Nanobody design against the Aureicoccus marinus cell division inhibitor

Target, the cell division inhibitor from Aureicoccus marinus: MTIYHIESRLYLPISVHEAWDFLSSPANLLKITPSKVKFSMLQPKEEGFYEGQVFVYQLSPLPGFTTRWVSEISTIKPKEYFIDIQLAGPYKLWHHQHQIHPVDEGVEIRDLVHYALPMGLLGKLAQSLFIKKQLLETFRYREDKLKGFFGSLAGHKSHLTIQPLKTNG

Starting nanobody (VHH), numbered sequentially along the chain: EVQLVESGGGLVQTGDSLRLSCAASGSDVSFNSMAWFRQAPGKQRELVARVMRDGSTKYADFAKVRFTISRDTAKQTVYLQMSSLRPEDTAVYYCAVIFREQQYWGQGTQVTVSS

Folding the sequences together gives this model.
């Protein structure tokens, strides 16, 4: 099973509190997701953000194709990080860390994703032709929207990569 | 649709044990992911334990030692065995199931632990 690693680092001129409040609100996820995928949250209906909480999203990344994604917030360390994992959806593995790191005059928003695709060789082909590009576009859009909301932090350069995970052993 | 009915709650004393049950009906959810959550007055709802489709389990830190989730697939029932209960375990306990990529909730059962 090939595991891919997404790393995104983005620098915003806001406080840790402001970053946490934005990122820990599921409604804000919709504001930073490309509209063409028609991303919406079906559950929960109640407000809250807690460990074990399940979110059900619907998305239509291609015309005529609608899928659901069931995610659990597995770990919350307030104002430092939270982790969501896929319970049901299109990936074989999805583990996403949302980290907030203070820096001079702002924060670094760090996204670390480990994912795996189903279907072995077909998954590797889909990765090289479609999935990697779609994920890069999604994270670029997320980056652009966050800069649009909060501005950019001078003297820092954003970073976004998707690579196969390499082992040392 | 799927319906969940919790039972087994009540008033107990510190140190007591309770077994909660959650019976599912209306659809076949014998192997679906099922979970117990709880919500104390003035607090957010929190996961207590989850049993996955493959039978694996996950526990919140506060529950790892004192609580056990188990499943009877023939009865479509999930259990939460709670031991060494403390006043801070006082809450409404909710059952949930993930079915057809959606989460459904039961009505909840009250557990009250007195000093």
């Amino acid at each position: 099973m090939t595991i891919y690693h997404i790393e995104s680092r983005l620098y915003l001129p806001i406080s840790v509190h402001e970053a946490w409040d934005f990122l820990s609100s599921p409604a804000n996820l919709l504001k930073i997701t490309p509209s063409k995928v028609k991303f919406s949250m079906l559950q929960p209906k109640e407000e809250g953000f807690y460990e074990g909480q399940v979110f059900v999203y619907q998305l239509s990344p291609l015309p005529g194709f609608t899928t659901r994604w069931v995610s659990e917030i597995s770990t919350i360390k307030p104002k430092e990080y939270f982790i969501d994992i896929q319970l049901a959806g299109p990936y074989k593995l999805w583990h996403h860390q949302h980290q907030i790191h203070p820096v001079d005059e702002g924060v670094e928003i760090r996204d670390l994703v480990h994912y795996a695709l189903p279907m072995g060789l077909l998954g590797k082909l889909a990765q090289s032709l479609f999935i990697k590009k779609q994920l890069l576009e999604t994270f670029r859009y997320r980056e652009d929207k966050l800069k649009g909301f909060f501005g950019s932090l001078a003297g820092h350069k954003s970073h976004l990569t998707i690579q196969p995970l390499k082992t040392n052993g | 649709e799927v319906q969940l009915v919790e039972s087994g709650g009540g008033l107990v004393q510190t140190g007591d044990s309770l077994r909660l049950s959650c019976a599912a009906s209306g659809s076949d959810v014998s192997f679906n992911s099922m979970a117990w959550f709880r919500q104390a007055p003035g607090k957010q709802r929190e996961l207590v334990a989850r049993v996955m489709r493959d039978g694996s389990t996950k526990y919140a830190d506060f529950a790892k030692v004192r609580f056990t989730i188990s499943r009877d697939t023939a009865k479509q029932t999930v259990y939460l065995q709670m031991s060494s209960l403390r006043p801070e375990d006082t809450a409404v306990y909710y059952c949930a199931v993930i079915f057809r990529e959606q989460q459904y909730w039961g009505q909840g059962t009250q557990v009250t632990v007195s000093s």

All structures and binding changes were computed for each variant, not measured.

1. For this binder, R50N with Q102L was predicted to hinder binding severely. In the starting design, the first reference, CDR2 Arg50 formed a salt bridge with target Glu72 and a hydrogen bond to the target Gly52 backbone, while CDR3 Gln102 hydrogen-bonded to target Arg68. Asparagine is short and uncharged, and leucine's side chain cannot hydrogen-bond, so either replacement might explain why the candidate had no reliable placement.

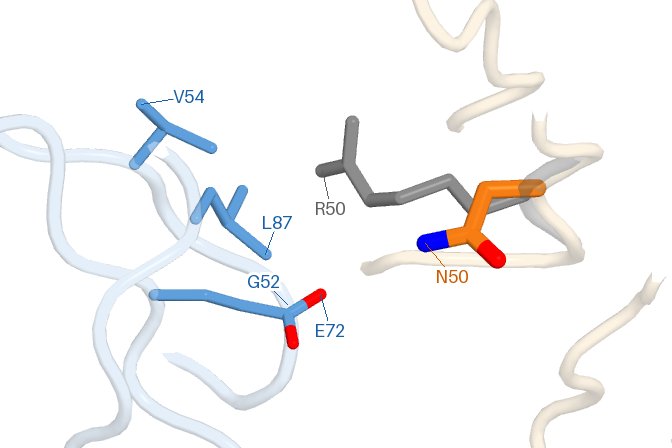
R50N laid onto the reference pose, with the old side chain gray, the new one orange, and target Gly52, Val54, Glu72 and Leu87 blue. These views use one predicted model apiece and draw its polar contacts as dashes; the text follows the consensus of the predictions, so the two can differ.

2. Against the reference, F99Y was predicted to leave binding about unchanged. Neither ring made a lasting target contact from this CDR3 position, so the added hydroxyl apparently had nothing to engage. Phe99 was retained.

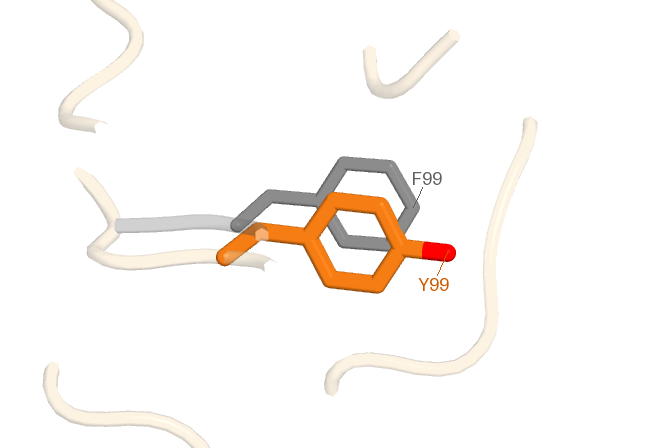
F99Y, with no target residue near enough to be drawn.

3. The binder bearing R50P and E101D was expected to stick to the target far worse than the reference. CDR3 Glu101 had rested against target Arg68 and Val70, its backbone hydrogen-bonded to Arg68. Aspartate shortened that side chain, while proline removed the charge at position 50 and may have distorted the backbone. No dependable pose emerged.

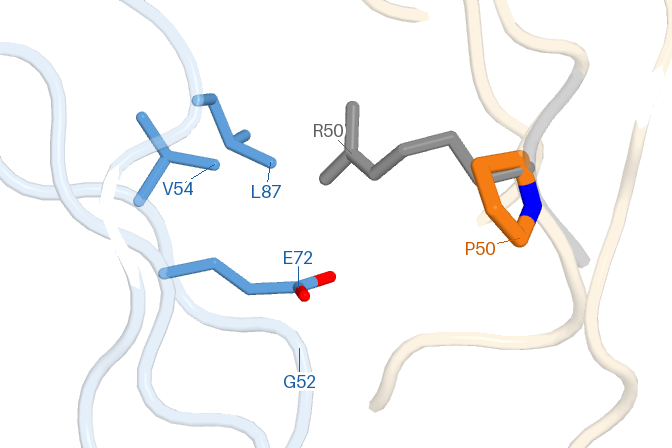
R50P laid onto the reference pose, with target Gly52, Val54, Glu72 and Leu87.

4. For this binder, R50T with Q103A greatly hindered predicted binding. CDR3 Gln103 had lain against target Val54 and made a backbone hydrogen bond to target Gln43. Alanine could in principle keep that bond but offers less packing surface, and threonine cannot replace arginine's salt bridge. The candidate's own contacts were uncertain.

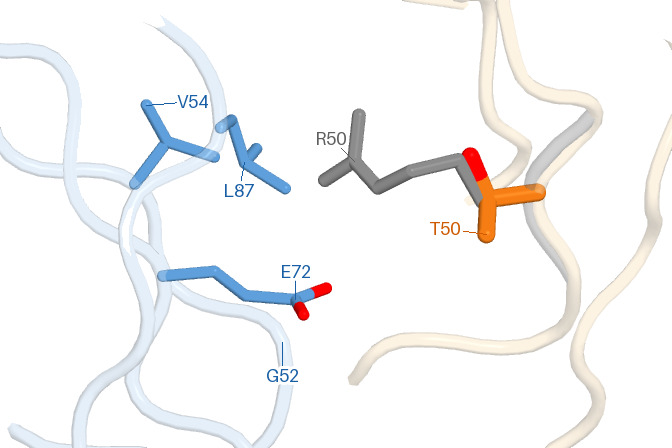
R50T overlaid on the reference pose, with target Gly52, Val54, Glu72 and Leu87.

5. Against the reference, R50N with R100E was predicted to give a much poorer binder. CDR3 Arg100 had only grazed target Arg68. A glutamate there might have attracted that arginine, but any such benefit did not rescue a candidate lacking the positive partner for target Glu72, and its position remained unresolved.

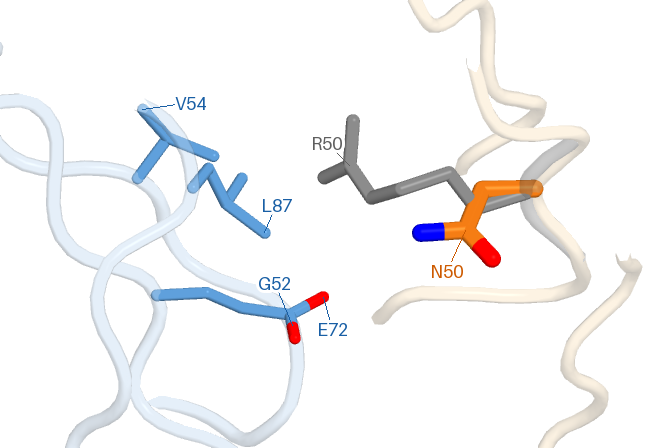
R50N on the reference pose, beside target Gly52, Val54, Glu72 and Leu87.

6. The binder bearing R50Q and K58P was modelled as sticking far less well than the reference. Arg50 and Lys58, both in CDR2, had each formed a salt bridge with target Glu72. The replacements removed both charges, a plausible reason why no convincing complex formed, although proline could also have strained the backbone.

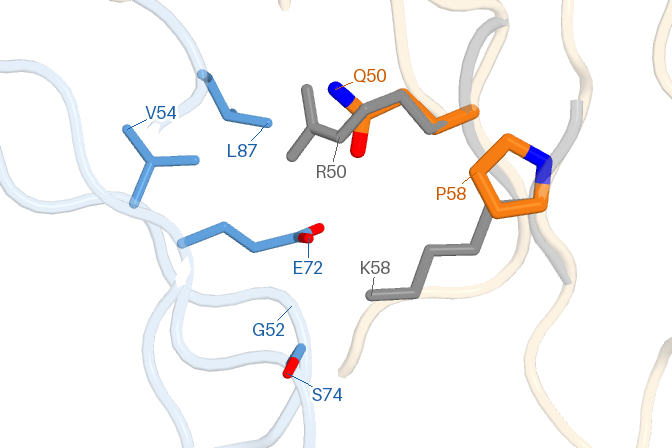
R50Q and K58P laid onto the reference pose, with target Gly52, Val54, Glu72, Ser74 and Leu87.

7. For this binder, R50N with E101D was predicted to hinder binding sharply. The pair altered two contact points at once, removing the charge facing target Glu72 and shortening the side chain against target Arg68 and Val70. The candidate could not be placed reliably, and the two effects could not be separated.

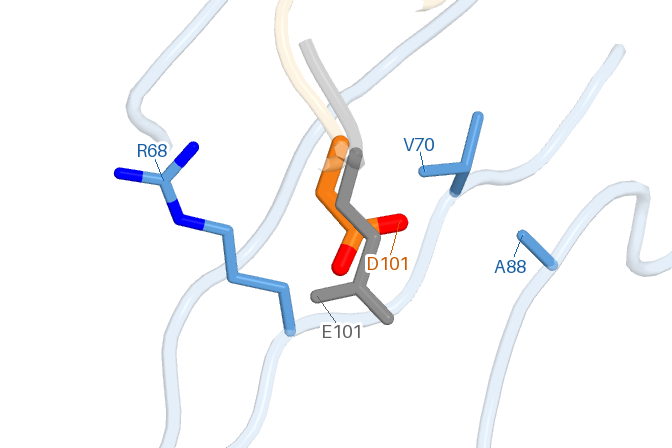
E101D overlaid on the reference pose, with target Arg68, Val70 and Ala88.

8. Against the reference, E101D alone was predicted to leave a far poorer binder. Aspartate kept the negative charge, yet the pose became uncertain, so charge alone was not enough at position 101. Losing one methylene may have reduced its reach over target Arg68 and Val70. This replacement could by itself have accounted for candidates 3 and 7.

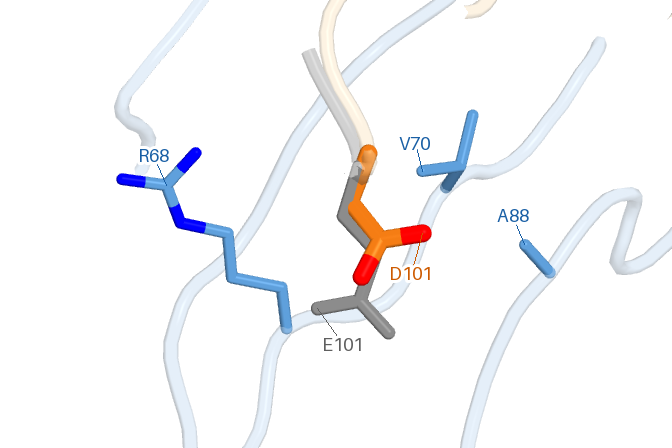
E101D with target Arg68, Val70 and Ala88.

9. The binder bearing R50M and Q102D was expected to hold the target far more weakly than the reference. Methionine has much of arginine's length but no charge to offer target Glu72. Aspartate might have paired with target Arg68 in place of the binder's Gln102 hydrogen bond, but no trustworthy pose supported that idea.

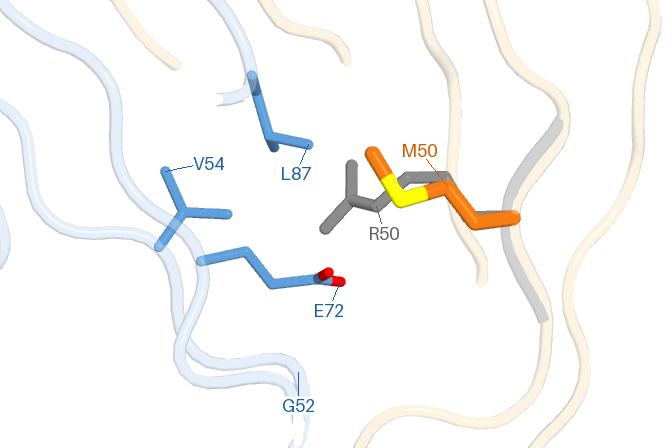
R50M laid onto the reference pose, with target Gly52, Val54, Glu72 and Leu87.

10. For this binder, E101G strongly hindered computed binding. Glycine could still offer a backbone hydrogen bond to target Arg68, but had no side chain to lay against Arg68 and Val70. Lost packing and a looser CDR3 were both possible reasons for the unsettled pose.

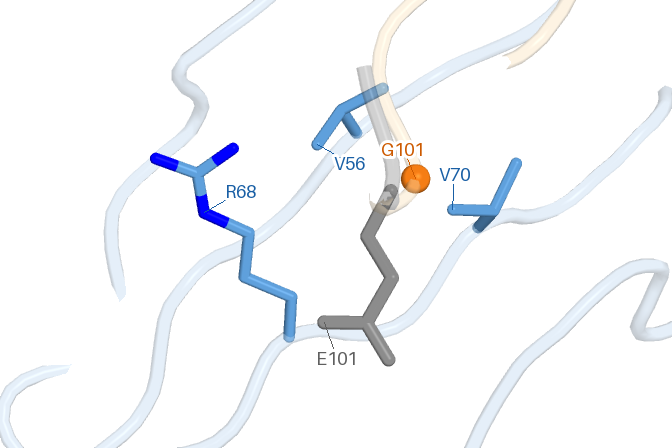
E101G on the reference pose, beside target Val56, Arg68 and Val70.

11. Against the reference, R50E was predicted to make a much poorer binder. It put a negative charge where arginine had paired with target Glu72, probably turning attraction into repulsion, and left no reliable pose. As a lone replacement, it showed that position 50 mattered in its own right.

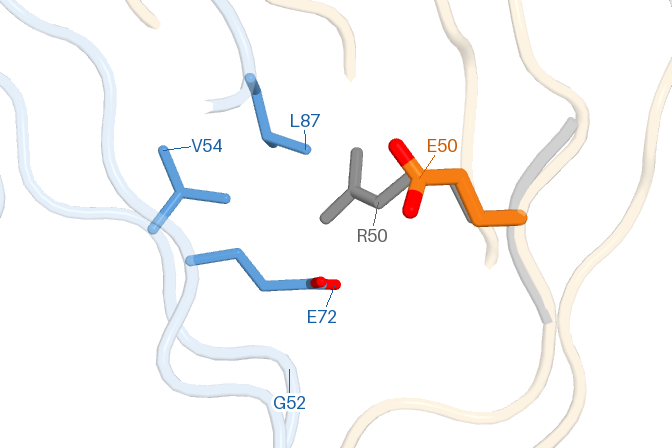
R50E overlaid on the reference pose, with target Gly52, Val54, Glu72 and Leu87.

12. The binder bearing F31N and M52L was predicted to stick better than the reference. Position 31 in CDR1 had no steady contact before or after. In CDR2, Leu52 just brushed target Leu87, whereas Met52 had made no lasting contact. So light a touch hardly explained the gain, and neither replacement could be credited alone. Both were carried into the new reference.

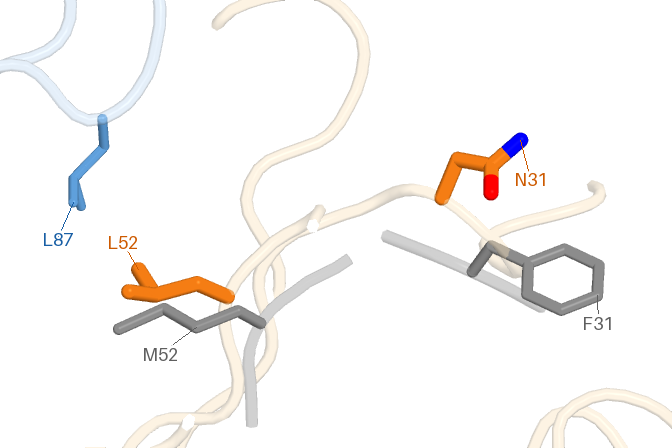
M52L and F31N with target Leu87.

13. For this binder, Q102H with Q103R was predicted to hinder binding severely. In the updated reference, Gln102 only skimmed target Gln43, Val56 and Arg68, while Gln103 kept its backbone bond to target Gln43 and its packing against Val54. A charged arginine may have suited that nonpolar valine poorly, but the candidate's contacts were unresolved and histidine could have contributed.

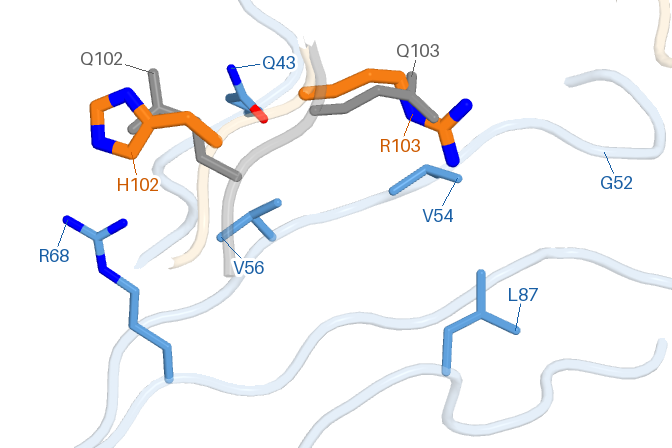
Q103R and Q102H laid onto the reference pose, with target residues including Gln43, Val54, Val56 and Arg68.

14. Against the reference, E101F was predicted to yield a far poorer binder. A rigid aromatic ring replaced the flexible glutamate that had lain against target Arg68 and Val70, and the placement became unreliable. This binder may not have accommodated the ring, though the contacts did not show why.

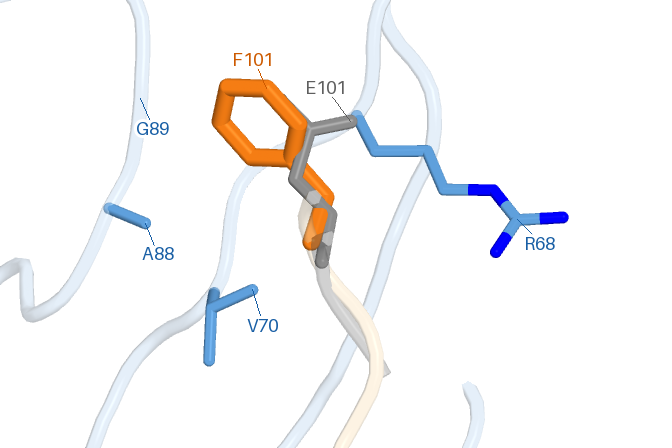
E101F with target Arg68, Val70, Ala88 and Gly89.

15. The binder bearing I98F and R100S was expected to stick far worse than the reference. CDR3 Ile98 had nestled against target Val54, Val70 and Leu87, whereas binder Arg100 made only glancing contact with target Arg68. Crowding of that hydrophobic patch by phenylalanine seemed the likelier cause, but there was no dependable pose or single replacement to confirm it.

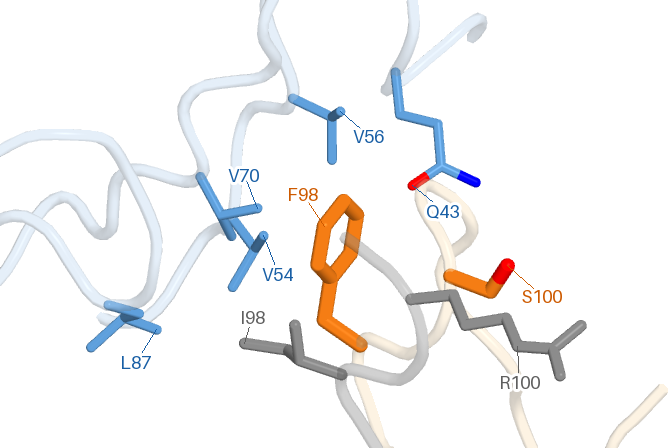
I98F and R100S on the reference pose, with target Gln43, Val54, Val56, Val70 and Leu87.

16. For this binder, R53V with Q103N greatly hindered predicted binding. CDR2 Arg53 had no persistent target contact, while binder Gln103 had touched target Gln43 and Val54. The shorter asparagine may have covered Val54 less well, or the new valine may have affected CDR2 indirectly. The pose was too uncertain to tell.

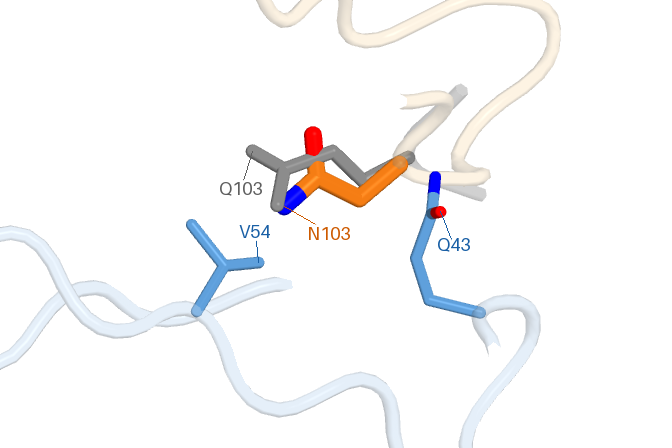
Q103N with target Gln43 and Val54.

17. Against the reference, S33Y was predicted to give a far better binder. CDR1 Ser33 had made no steady contact, but tyrosine reached target Leu87, probably burying nonpolar surface under its ring. Elsewhere, binder Lys58 traded its salt bridge with target Glu72 for packing against target Ser74 and a hydrogen bond to that residue's backbone. Binder Arg50 lost its bond to target Gly52, and binder Ile98 left target Val70. This candidate became the reference.

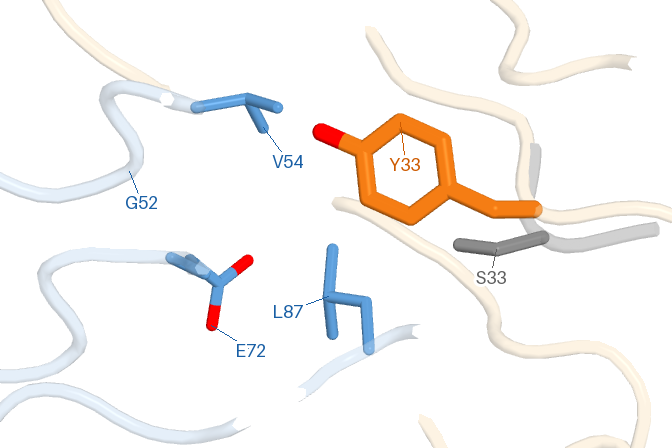
S33Y with target Gly52, Val54, Glu72 and Leu87.

18. The binder bearing E101F and Q103L was predicted to stick better than the reference. Phe101 kept the backbone bond to target Arg68 and the packing against Arg68 and Val70, and also reached target Ala88. Leu103 kept the backbone bond to target Gln43 and offered Val54 a nonpolar partner. Binder Ile98 shifted from target Val54 toward Leu87, binder Gln102 regained its hydrogen bond to target Arg68, and framework Leu47 lost a backbone bond with target Glu51. Since E101F alone had fared badly in candidate 14, the ring presumably depended on Tyr33, Leu103 or both. Both replacements were kept.

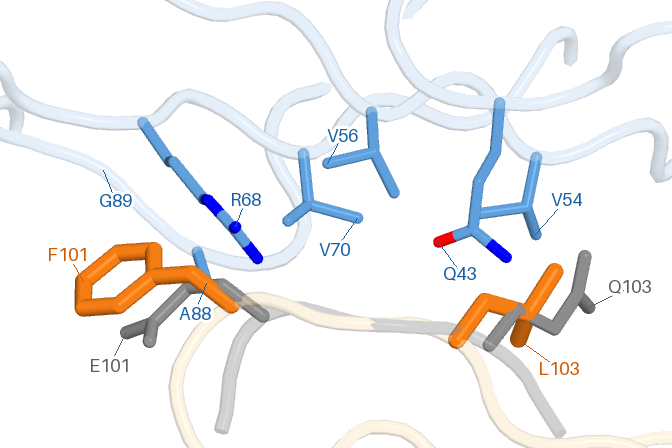
E101F and Q103L with target residues including Gln43, Val54, Arg68, Val70 and Ala88.

The best design was candidate 18, carrying F31N, S33Y, M52L, E101F and Q103L. Its interface was modelled with confidence, and its predicted binding was far better than that of the start.

Final sequence: EVQLVESGGGLVQTGDSLRLSCAASGSDVSNNYMAWFRQAPGKQRELVARVLRDGSTKYADFAKVRFTISRDTAKQTVYLQMSSLRPEDTAVYYCAVIFRFQLYWGQGTQVTVSS

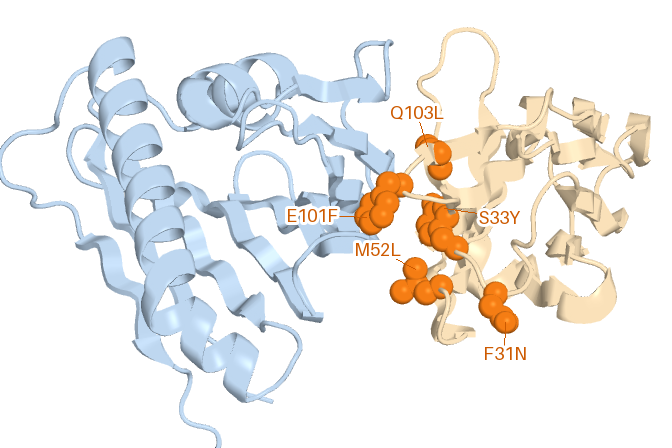
The whole final complex, with the target pale blue, the binder pale orange and the side chains that differ from the start as orange spheres.

The predictions favored a binder that covered the nonpolar residues on the target's strands while pairing with nearby Glu72. That meant a long, positive arginine at binder position 50, and an aromatic tyrosine at 33 joining the branched Ile98 on target Leu87. With Tyr33 present, they favored hydrophobic Phe101 and Leu103 together, covering target Val70, Ala88 and Val54 while keeping backbone bonds to Arg68 and Gln43. Polar Lys58 and Gln102 of the binder hydrogen-bonded to target Ser74 and Arg68. Framework Phe37, Gln44 and Leu47 held the target stretch from Gly48 to Gly52, though they were never varied.

The predictions disfavored every candidate that gave up Arg50, shortened residue 101 or introduced Phe101 alone. Phenylalanine at 98, proline at 58, and alanine, asparagine or arginine at 103 also looked best avoided, as did replacing Gln102, although these were seen only in pairs.